The nanobody covers a mixed surface on its target, the ribonuclease P protein component from *Microcystis aeruginosa*: the face of a helix, flanked by strand and loop residues, offering aromatic rings, positive charges and small polar groups. In bacteria, this protein helps a catalytic RNA mature transfer RNAs. Nobody has tested binding here; the structures and the outcomes alike come from a structure prediction model.

Target sequence: MGLPQIHRLKHRQDFQAVYGTGKRYHGSHLTLISLEDSCPDAPGPSRFGISISKKVSKKAVVRNRLKRQIRAVIRELLPEIAAGWRGIIIIRPGAIECNYEHFLRELKQLLVKANIIHGH

Starting nanobody sequence: QVQLQESGGGLVQAGGSLRLSCAASGTTVSTNVSGWYRQAPGKERELVASIFGGDRTYYADSVKGRFTISRDNAKNTVYLQMNSLKPEDTAVYYCAVLEQDESDYTLVEEYWGQGTQVTVSS

This is the structural model for those sequences.
């Protein structure tokens, strides 16, 4: 099961706003770019996009597998994810060697650094 | 191959001006997110200014009102006009172009220049 539609970035202007104004958090195999929505009245669900360069793999099957893994990780973390954020997860070279558990730990750490997940 | 060639850095006295240029080849600045980042010694690289969709611009608080980002689509070049320079603006300045997929807007690749030094003396 994939990421629900309400949690997906879809529009060009959203991607461009995140890329152009978002704060970057670097992990060993993932980069998170995050942008807090400035709608204090009623923050909507956080929304995410997933980017992967052909430099990670030229095979579309491999890139799609990695995207599916990251979507599954986001879905598992959704109960902890705050509302009102836009994020882009960039899958970096070397990620082919990572399993689900690695992605879960790394992405959670990045989301905590970005204050999208409360850390203690 | 994509190349970003930065120019226009140098030594300038406080209160002076510099114009940085970033000429791109192999990618298109007009359809992508382009920006300038800087890194001072011992500090993290930080976003200074960006230009994206519909010629929208963003500026870090520390440079608002002093710096202006622009692009020349015919020359495939991004500019940073830096006025009223302060010693705290001293850093290596990096151009970046974030190439997006036209169909789903996800990132194809991040391209970075090798950097140009800006030194502002008091």
């Amino acid at each position: 099961m994939g990421l629900p539609q309400i949690h997906r970035l879809k529009h060009r202007q959203d991607f461009q706003a995140v890329y152009g104004t978002g704060k970057r958090y670097h992990g060993s195999h993932l980069t998170l770019i995050s942008l807090e929505d400035s709608c204090p009245d009623a923050p909507g669900p956080s929304r995410f996009g997933i980017s992967i360069s052909k430099k990670v793999s030229k095979k579309a099957v491999v890139r799609n597998r990695l995207k599916r893994q990251i979507r599954a990780v986001i879905r598992e973390l959704l109960p902890e994810i705050a509302a009102g954020w836009r994020g882009i997860i960039i899958i970096r070279p070397g990620a082919i060697e990572c399993n689900y558990e690695h992605f879960l730990r790394e992405l959670k750490q990045l989301l905590v650094k970005a204050n999208i997940i409360h850390g203690h | 191959q994509v190349q970003l060639q930065e120019s226009g850095g140098g030594l300038v006295q406080a209160g002076g001006s510099l114009r940085l240029s970033c000429a791109a080849s192999g990618t298109t600045v007009s359809t992508n997110v382009s920006g300038w980042y800087r890194q001072a010694p011992g500090k993290e690289r930080e976003l200074v200014a960006s230009i994206f969709g519909g010629d929208r611009t963003y500026y870090a608080d520390s440079v608002k009102g002093r710096f202006t980002i622009s692009r020349d689509n015919a020359k495939n070049t991004v500019y940073l006009q830096m006025n009223s320079l302060k010693p705290e603006d001293t850093a290596v300045y990096y151009c970046a172009v974030l190439e997006q997929d036209e169909s789903d807007y996800t990132l194809v690749e991040e391209y970075w220049g090798q950097g140009t030094q800006v030194t502002v003396s008091s």

Residues are numbered sequentially along each chain, not by an antibody scheme. On the target, the helix supplies Arg12, Phe15, Gln16, Tyr19 and Gly20, with Thr21 at its end. Arg24, Ser51 and Ile90 lie in strands, and Ser53 in a loop. On the nanobody, CDR1 and CDR2 sit over the helix, while the long CDR3 reaches across the helix, strands and loops. The starting nanobody is the first working design, and an edit is carried forward only if it improves on the working design of the moment.

## Design 1: L98D

Leu98, in CDR3, rests against the target's Tyr19. The edit replaces its greasy side chain with a short, negatively charged one, and the target's Arg24 is nearby. Does a charge serve better here than a hydrophobic contact?

Result: The edit ranks lower than the working design and is dropped. Asp98 does form a salt bridge with Arg24, but its packing on Tyr19 is gone, and Gln100 loses its hydrogen bond to Gln16. The likely reason is that a charged side chain is a poor substitute for a hydrophobic one against an aromatic ring.

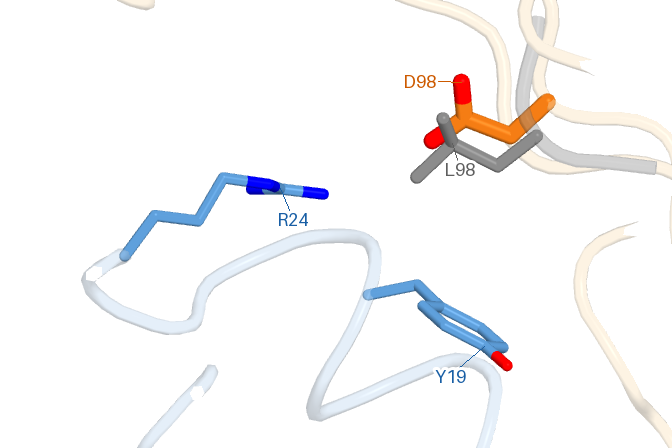
Close-up of L98D, with the old side chain in gray, the new one in orange and the target's Tyr19 and Arg24 in blue. These views use one predicted model apiece and draw its polar contacts as dashes; some don't hold up in repeat predictions, and the text doesn't count them.

## Design 2: V108I

Val108, also in CDR3, makes only slight contact with the target's Ser53. Isoleucine is slightly larger and equally hydrophobic. Can the extra bulk find something to touch?

Result: The edit scores level with the working design, which stays unchanged. Ile108 still only grazes Ser53, so the added bulk probably gains nothing from the target.

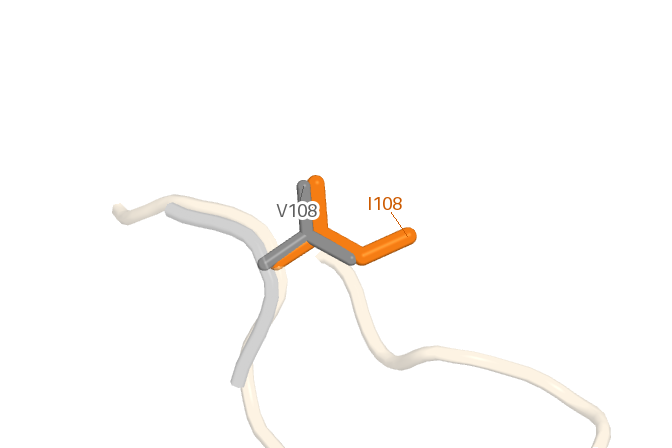
Close-up of V108I, where no target residue is close enough to be drawn.

## Design 3: Y105W

Tyr105 of CDR3 lies against the target's His11, Arg12 and Phe15. Tryptophan keeps an aromatic side chain but makes it larger. What does the larger ring system do?

Result: Predicted affinity is essentially unchanged, and tyrosine stays. Trp105 keeps Arg12 and Phe15 but gives up His11. Both side chains are large and aromatic, which may be why they are interchangeable.

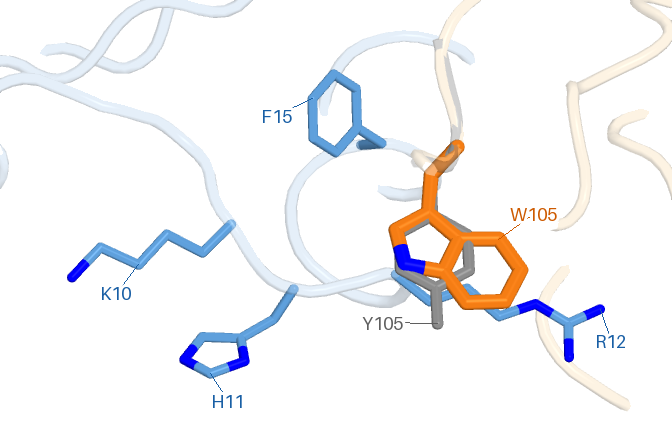
Close-up of Y105W with the target's Lys10, His11, Arg12 and Phe15.

## Design 4: F52S

Phe52, in CDR2, covers the target's Gln16, Gly20 and Thr21. Serine is small and polar. How much does the interface depend on the ring?

Result: The modelled interaction gets weaker, so phenylalanine stays. Ser52 reaches only Gln16. Thr31 gains a backbone hydrogen bond to Gln16, but this does not rescue the design. The loss of a large aromatic surface is the probable cause.

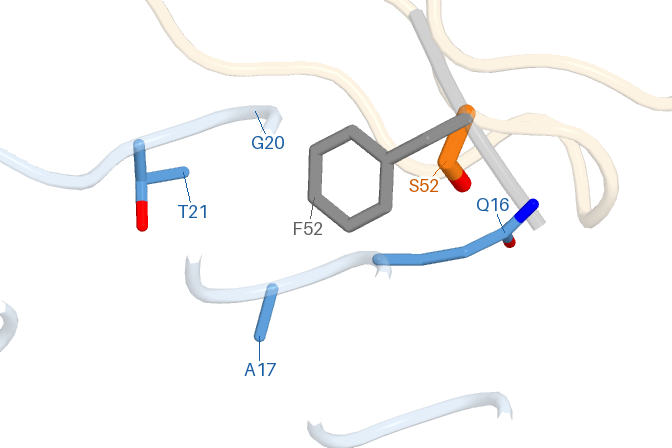
Close-up of F52S with the target's Gln16, Ala17, Gly20 and Thr21.

## Design 5: Y105F

Back at Tyr105, with its contacts to the target's His11, Arg12 and Phe15, this edit removes only the hydroxyl group. Is that group needed?

Result: The edit ranks alongside the working design and is not adopted. Phe105 touches the same target residues as tyrosine did. The ring, rather than the hydroxyl, seems to be what matters.

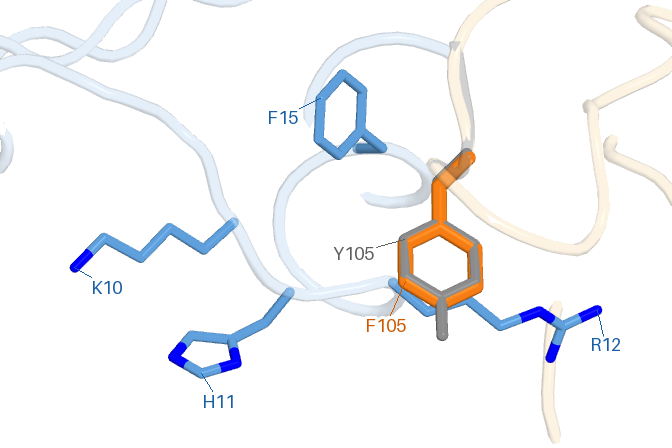
Close-up of Y105F with the target's Lys10, His11, Arg12 and Phe15.

## Design 6: S34A

Ser34 lies in CDR1 but has no lasting contact with the target. Alanine is similar in size and lacks the hydroxyl. Does a residue away from the contact surface still affect the outcome?

Result: There is no real change, and serine stays. Ala34 makes no lasting target contact either, which fits the flat outcome.

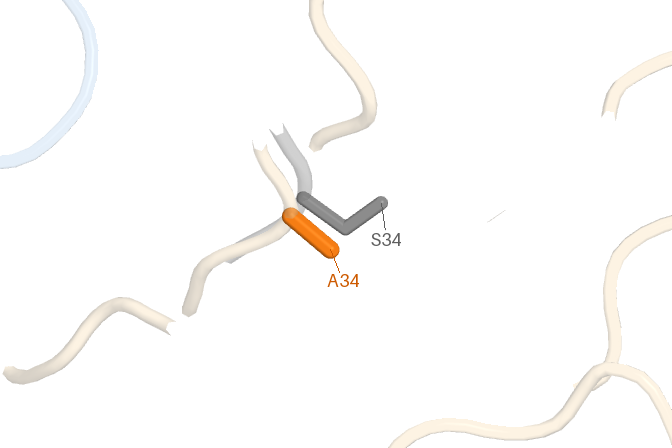
Close-up of S34A, where no target residue is close enough to be drawn.

## Design 7: E110S

Glu110, near the end of CDR3, forms a salt bridge with the target's Arg24. Serine is polar but uncharged. Is polarity enough at this position?

Result: Predicted affinity decreases, and glutamate is kept. Ser110 has no lasting contact with the target. The lost charge pairing with Arg24 is the likely explanation.

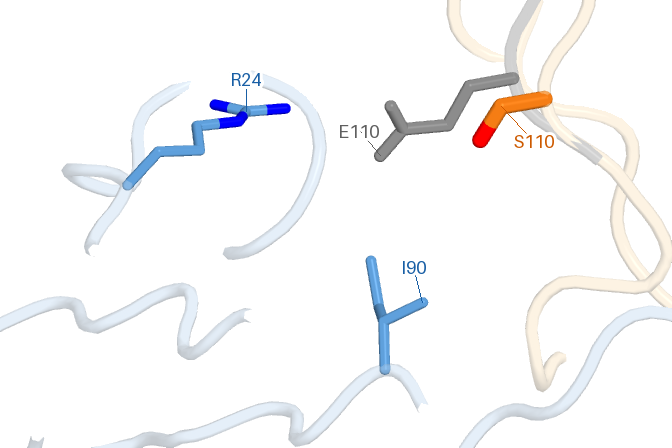
Close-up of E110S with the target's Arg24 and Ile90.

## Design 8: Y58F

Tyr58, in CDR2, packs against the target's Thr21. As at position 105, the edit removes a hydroxyl and keeps the ring. Does the hydroxyl matter more here?

Result: The edit scores about the same as the working design, which does not change. Phe58 still packs on Thr21, so the hydroxyl appears dispensable.

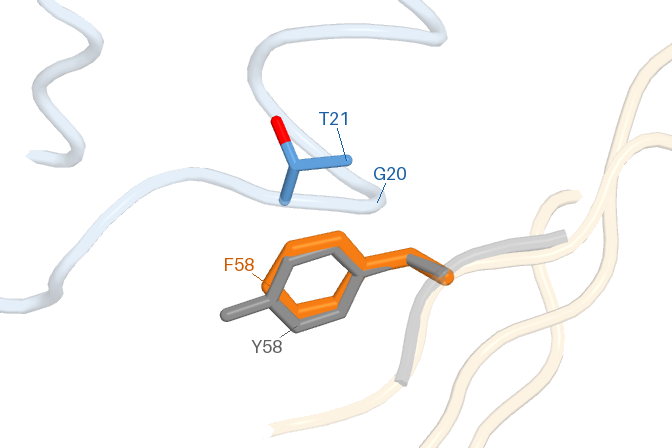
Close-up of Y58F with the target's Gly20 and Thr21.

## Design 9: L98M

Position 98 returns with a gentler edit. Leu98 packs on the target's Tyr19, and methionine is also hydrophobic, but unbranched and more flexible. Will it do the same job?

Result: The modelled interaction is neither stronger nor weaker to any clear degree, and leucine remains. Met98 keeps the packing on Tyr19, and that shared hydrophobic character probably accounts for the match.

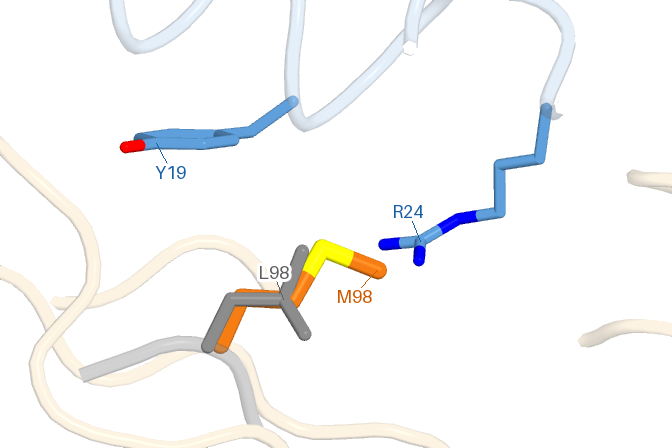
Close-up of L98M with the target's Tyr19 and Arg24.

## Design 10: Q100M

Gln100, in CDR3, hydrogen-bonds to the target's Gln16 and packs on Tyr19. Methionine is similar in length but cannot keep that side-chain hydrogen bond. Which counts for more, the bond or a greasier surface?

Result: The edit scores above the working design, and Met100 is carried forward. It packs on Arg12, Gln16 and Tyr19. Nearby, Tyr105 gains a backbone hydrogen bond to Tyr19, while Leu107 loses its packing on Ile90. A plausible reason is that a hydrophobic side chain suits this patch beside Tyr19 better than a polar one.

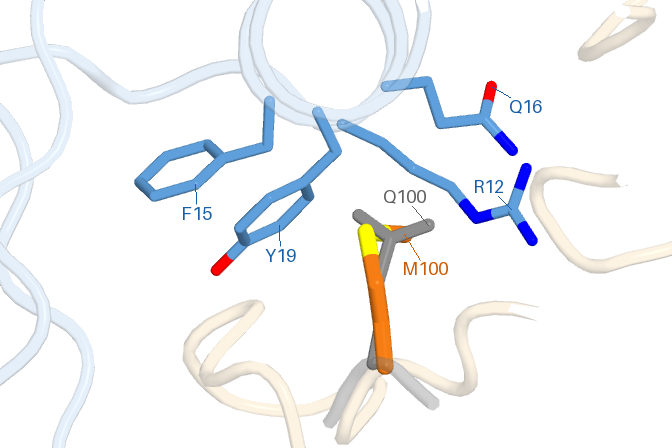
Close-up of Q100M with the target's Arg12, Phe15, Gln16 and Tyr19.

## Design 11: Y105H

In the new working design, Tyr105 packs on the target's Arg12 and Phe15, and its backbone hydrogen-bonds to Tyr19. Histidine is still aromatic, but smaller and more polar. Is any aromatic ring good enough?

Result: The edit ranks lower, so tyrosine stays. His105 keeps all those contacts and even adds a hydrogen bond to Arg12, so the contacts alone do not explain the drop. Its smaller, more polar ring may suit the site less than tyrosine, phenylalanine or tryptophan.

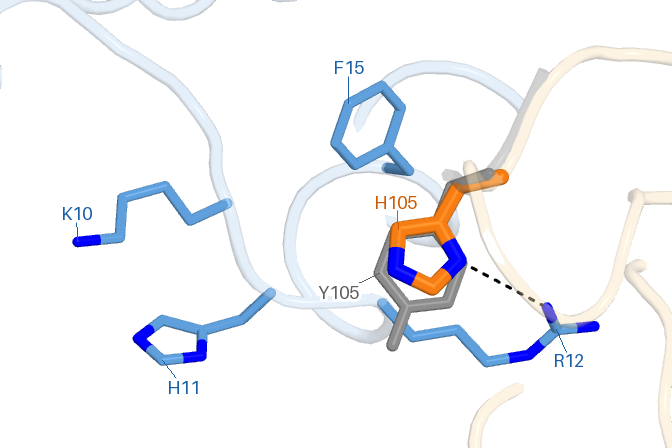
Close-up of Y105H with the target's Lys10, His11, Arg12 and Phe15.

## Design 12: Y58F

The earlier edit at position 58 is repeated, now with Met100 present. Tyr58 still packs on the target's Thr21. Does the changed CDR3 alter the answer?

Result: It does not: the edit draws level with the working design and is left out. Phe58 again packs on Thr21, as expected if the hydroxyl adds little.

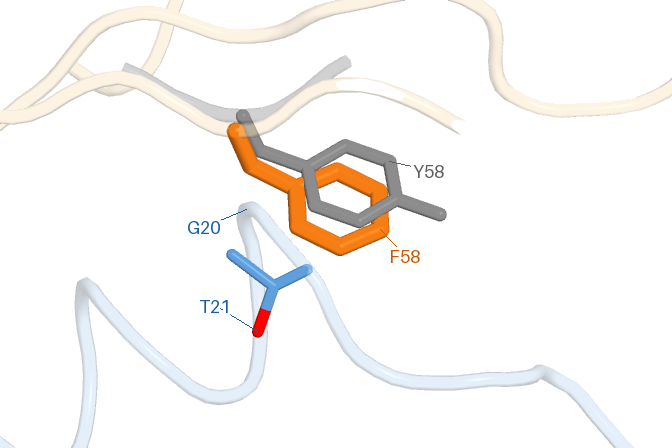
Close-up of Y58F, made alongside Met100, with the target's Gly20 and Thr21.

## Design 13: E102D

Glu102, in CDR3, packs on the target's Arg12 and forms a salt bridge with it. Aspartate carries the same charge on a shorter side chain. Can it still reach?

Result: Predicted affinity holds steady, and glutamate stays. Asp102 has no lasting contact with the target, probably because it is shorter. Why losing the salt bridge costs so little is not clear from the contacts.

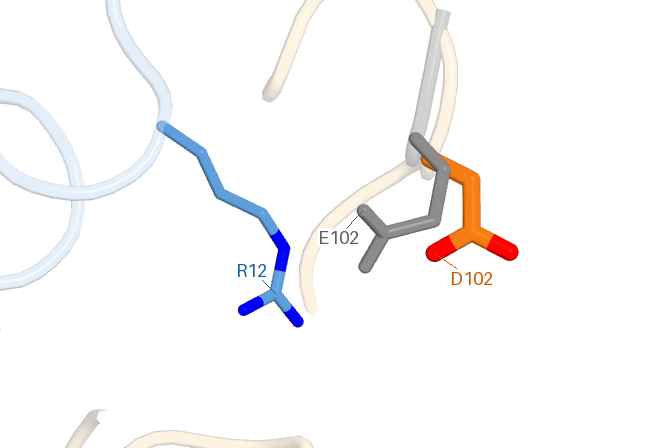
Close-up of E102D with the target's Arg12.

## Design 14: Y58G

Tyr58 packs on the target's Thr21, and this edit removes the side chain altogether. Is the ring itself useful at this position?

Result: The predicted affinity increases, and Gly58 joins the working design. It has only a faint contact with Thr21. Elsewhere in CDR2, Gly53 gains a backbone hydrogen bond to Gln16 and Arg56 packs on Gln13, while Met100 loses its contact with Arg12. Removing the bulky side chain may give CDR2 room to settle differently.

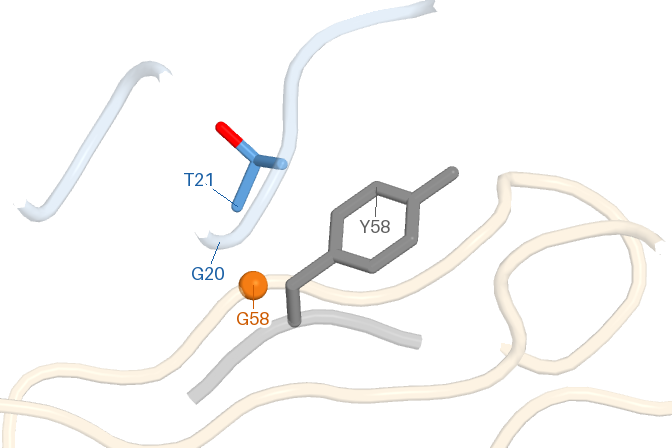
Close-up of Y58G with the target's Gly20 and Thr21.

## Design 15: V33I, S50G and F52Y

Three edits arrive together. Val33, in CDR1, packs on the target's Gln16 and becomes the larger isoleucine. Ser50, in CDR2, packs on Gly20 and hydrogen-bonds to its backbone; it becomes glycine. Phe52 packs on Gln16, Ala17 and Thr21, and gains a hydroxyl as tyrosine. What is the net effect?

Result: The modelled interaction gets stronger, and all three edits are carried forward. Ile33 now also packs on Tyr19, Gly50 only brushes Gly20 and Thr21, and Tyr52 keeps the contacts of phenylalanine. Several polar contacts disappear, including the salt bridge from Asp104 to Lys67. Added hydrophobic contact from Ile33 may help, but the edits were never separated, so none can be given the credit.

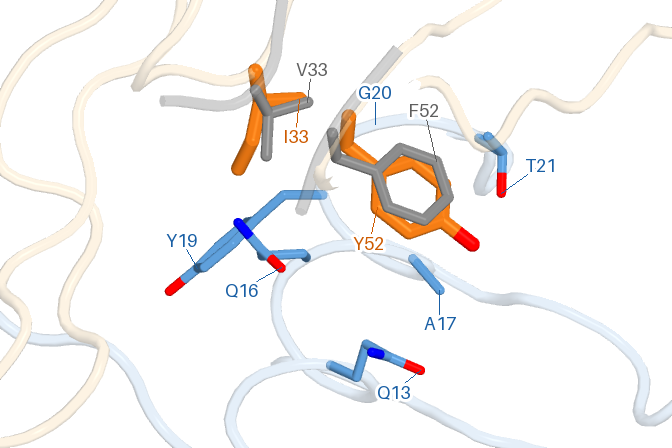
Close-up of V33I and F52Y with the target's Gln13, Gln16, Ala17, Tyr19, Gly20 and Thr21.

## Design 16: L98M

Leu98 still packs on the target's Tyr19 in the updated working design. Does methionine fare any differently in these surroundings?

Result: The edit ranks about equal, and leucine stays. Met98 again packs on Tyr19, consistent with either hydrophobic side chain serving here.

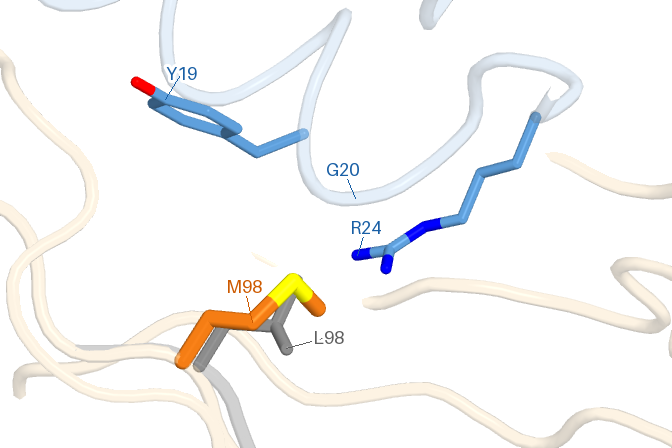
Close-up of L98M, made in the updated working design, with the target's Tyr19, Gly20 and Arg24.

## What this target wants from a binder

The overall best is the working design after design 15, carrying V33I, S50G, F52Y, Y58G and Q100M. It ranks far above the starting nanobody, and its interface is predicted with confidence.

Final nanobody sequence: QVQLQESGGGLVQAGGSLRLSCAASGTTVSTNISGWYRQAPGKERELVAGIYGGDRTGYADSVKGRFTISRDNAKNTVYLQMNSLKPEDTAVYYCAVLEMDESDYTLVEEYWGQGTQVTVSS

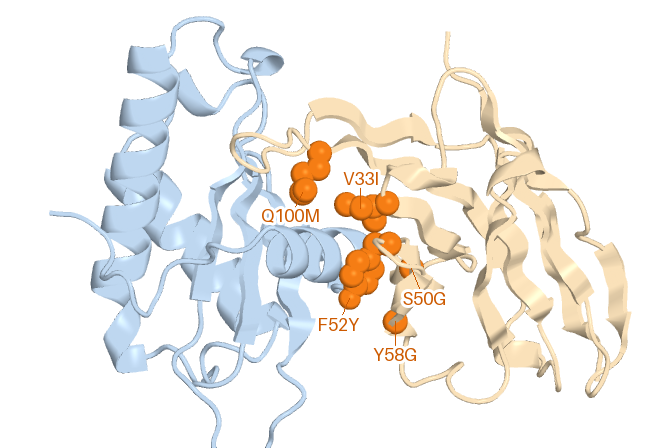
The whole final complex, with the target in pale blue, the binder in pale orange and the side chains that differ from the start shown as orange spheres.

Around the target's Tyr19, the predictions favor hydrophobic side chains. Leucine and methionine do equally well at position 98, where aspartate does worse, and methionine is preferred to glutamine at position 100. Position 105, over Arg12 and Phe15, favors a large aromatic residue: tyrosine, tryptophan or phenylalanine, but not histidine. At position 52, the predictions favor an aromatic ring over serine; whether tyrosine improves on phenylalanine is unresolved, because it came with other edits. The same doubt covers isoleucine at 33 and glycine at 50.

Charge is favored where it has a partner. Glu110, facing Arg24, should stay acidic, since serine there is predicted to weaken the interaction. Yet not every salt bridge carries equal weight: shortening Glu102 loses its link to Arg12 at no clear cost, and a new one from Asp98 to Arg24 does not make up for lost packing. Bulk is not always welcome either, as glycine is favored over tyrosine at position 58. Leu107 and Glu109 also touch the target in the final model, but no edit tested them.

The predictions therefore favor keeping the greasy and aromatic core over the helix, preserving the acid opposite Arg24, and avoiding polar replacements at positions 52, 98 and 100.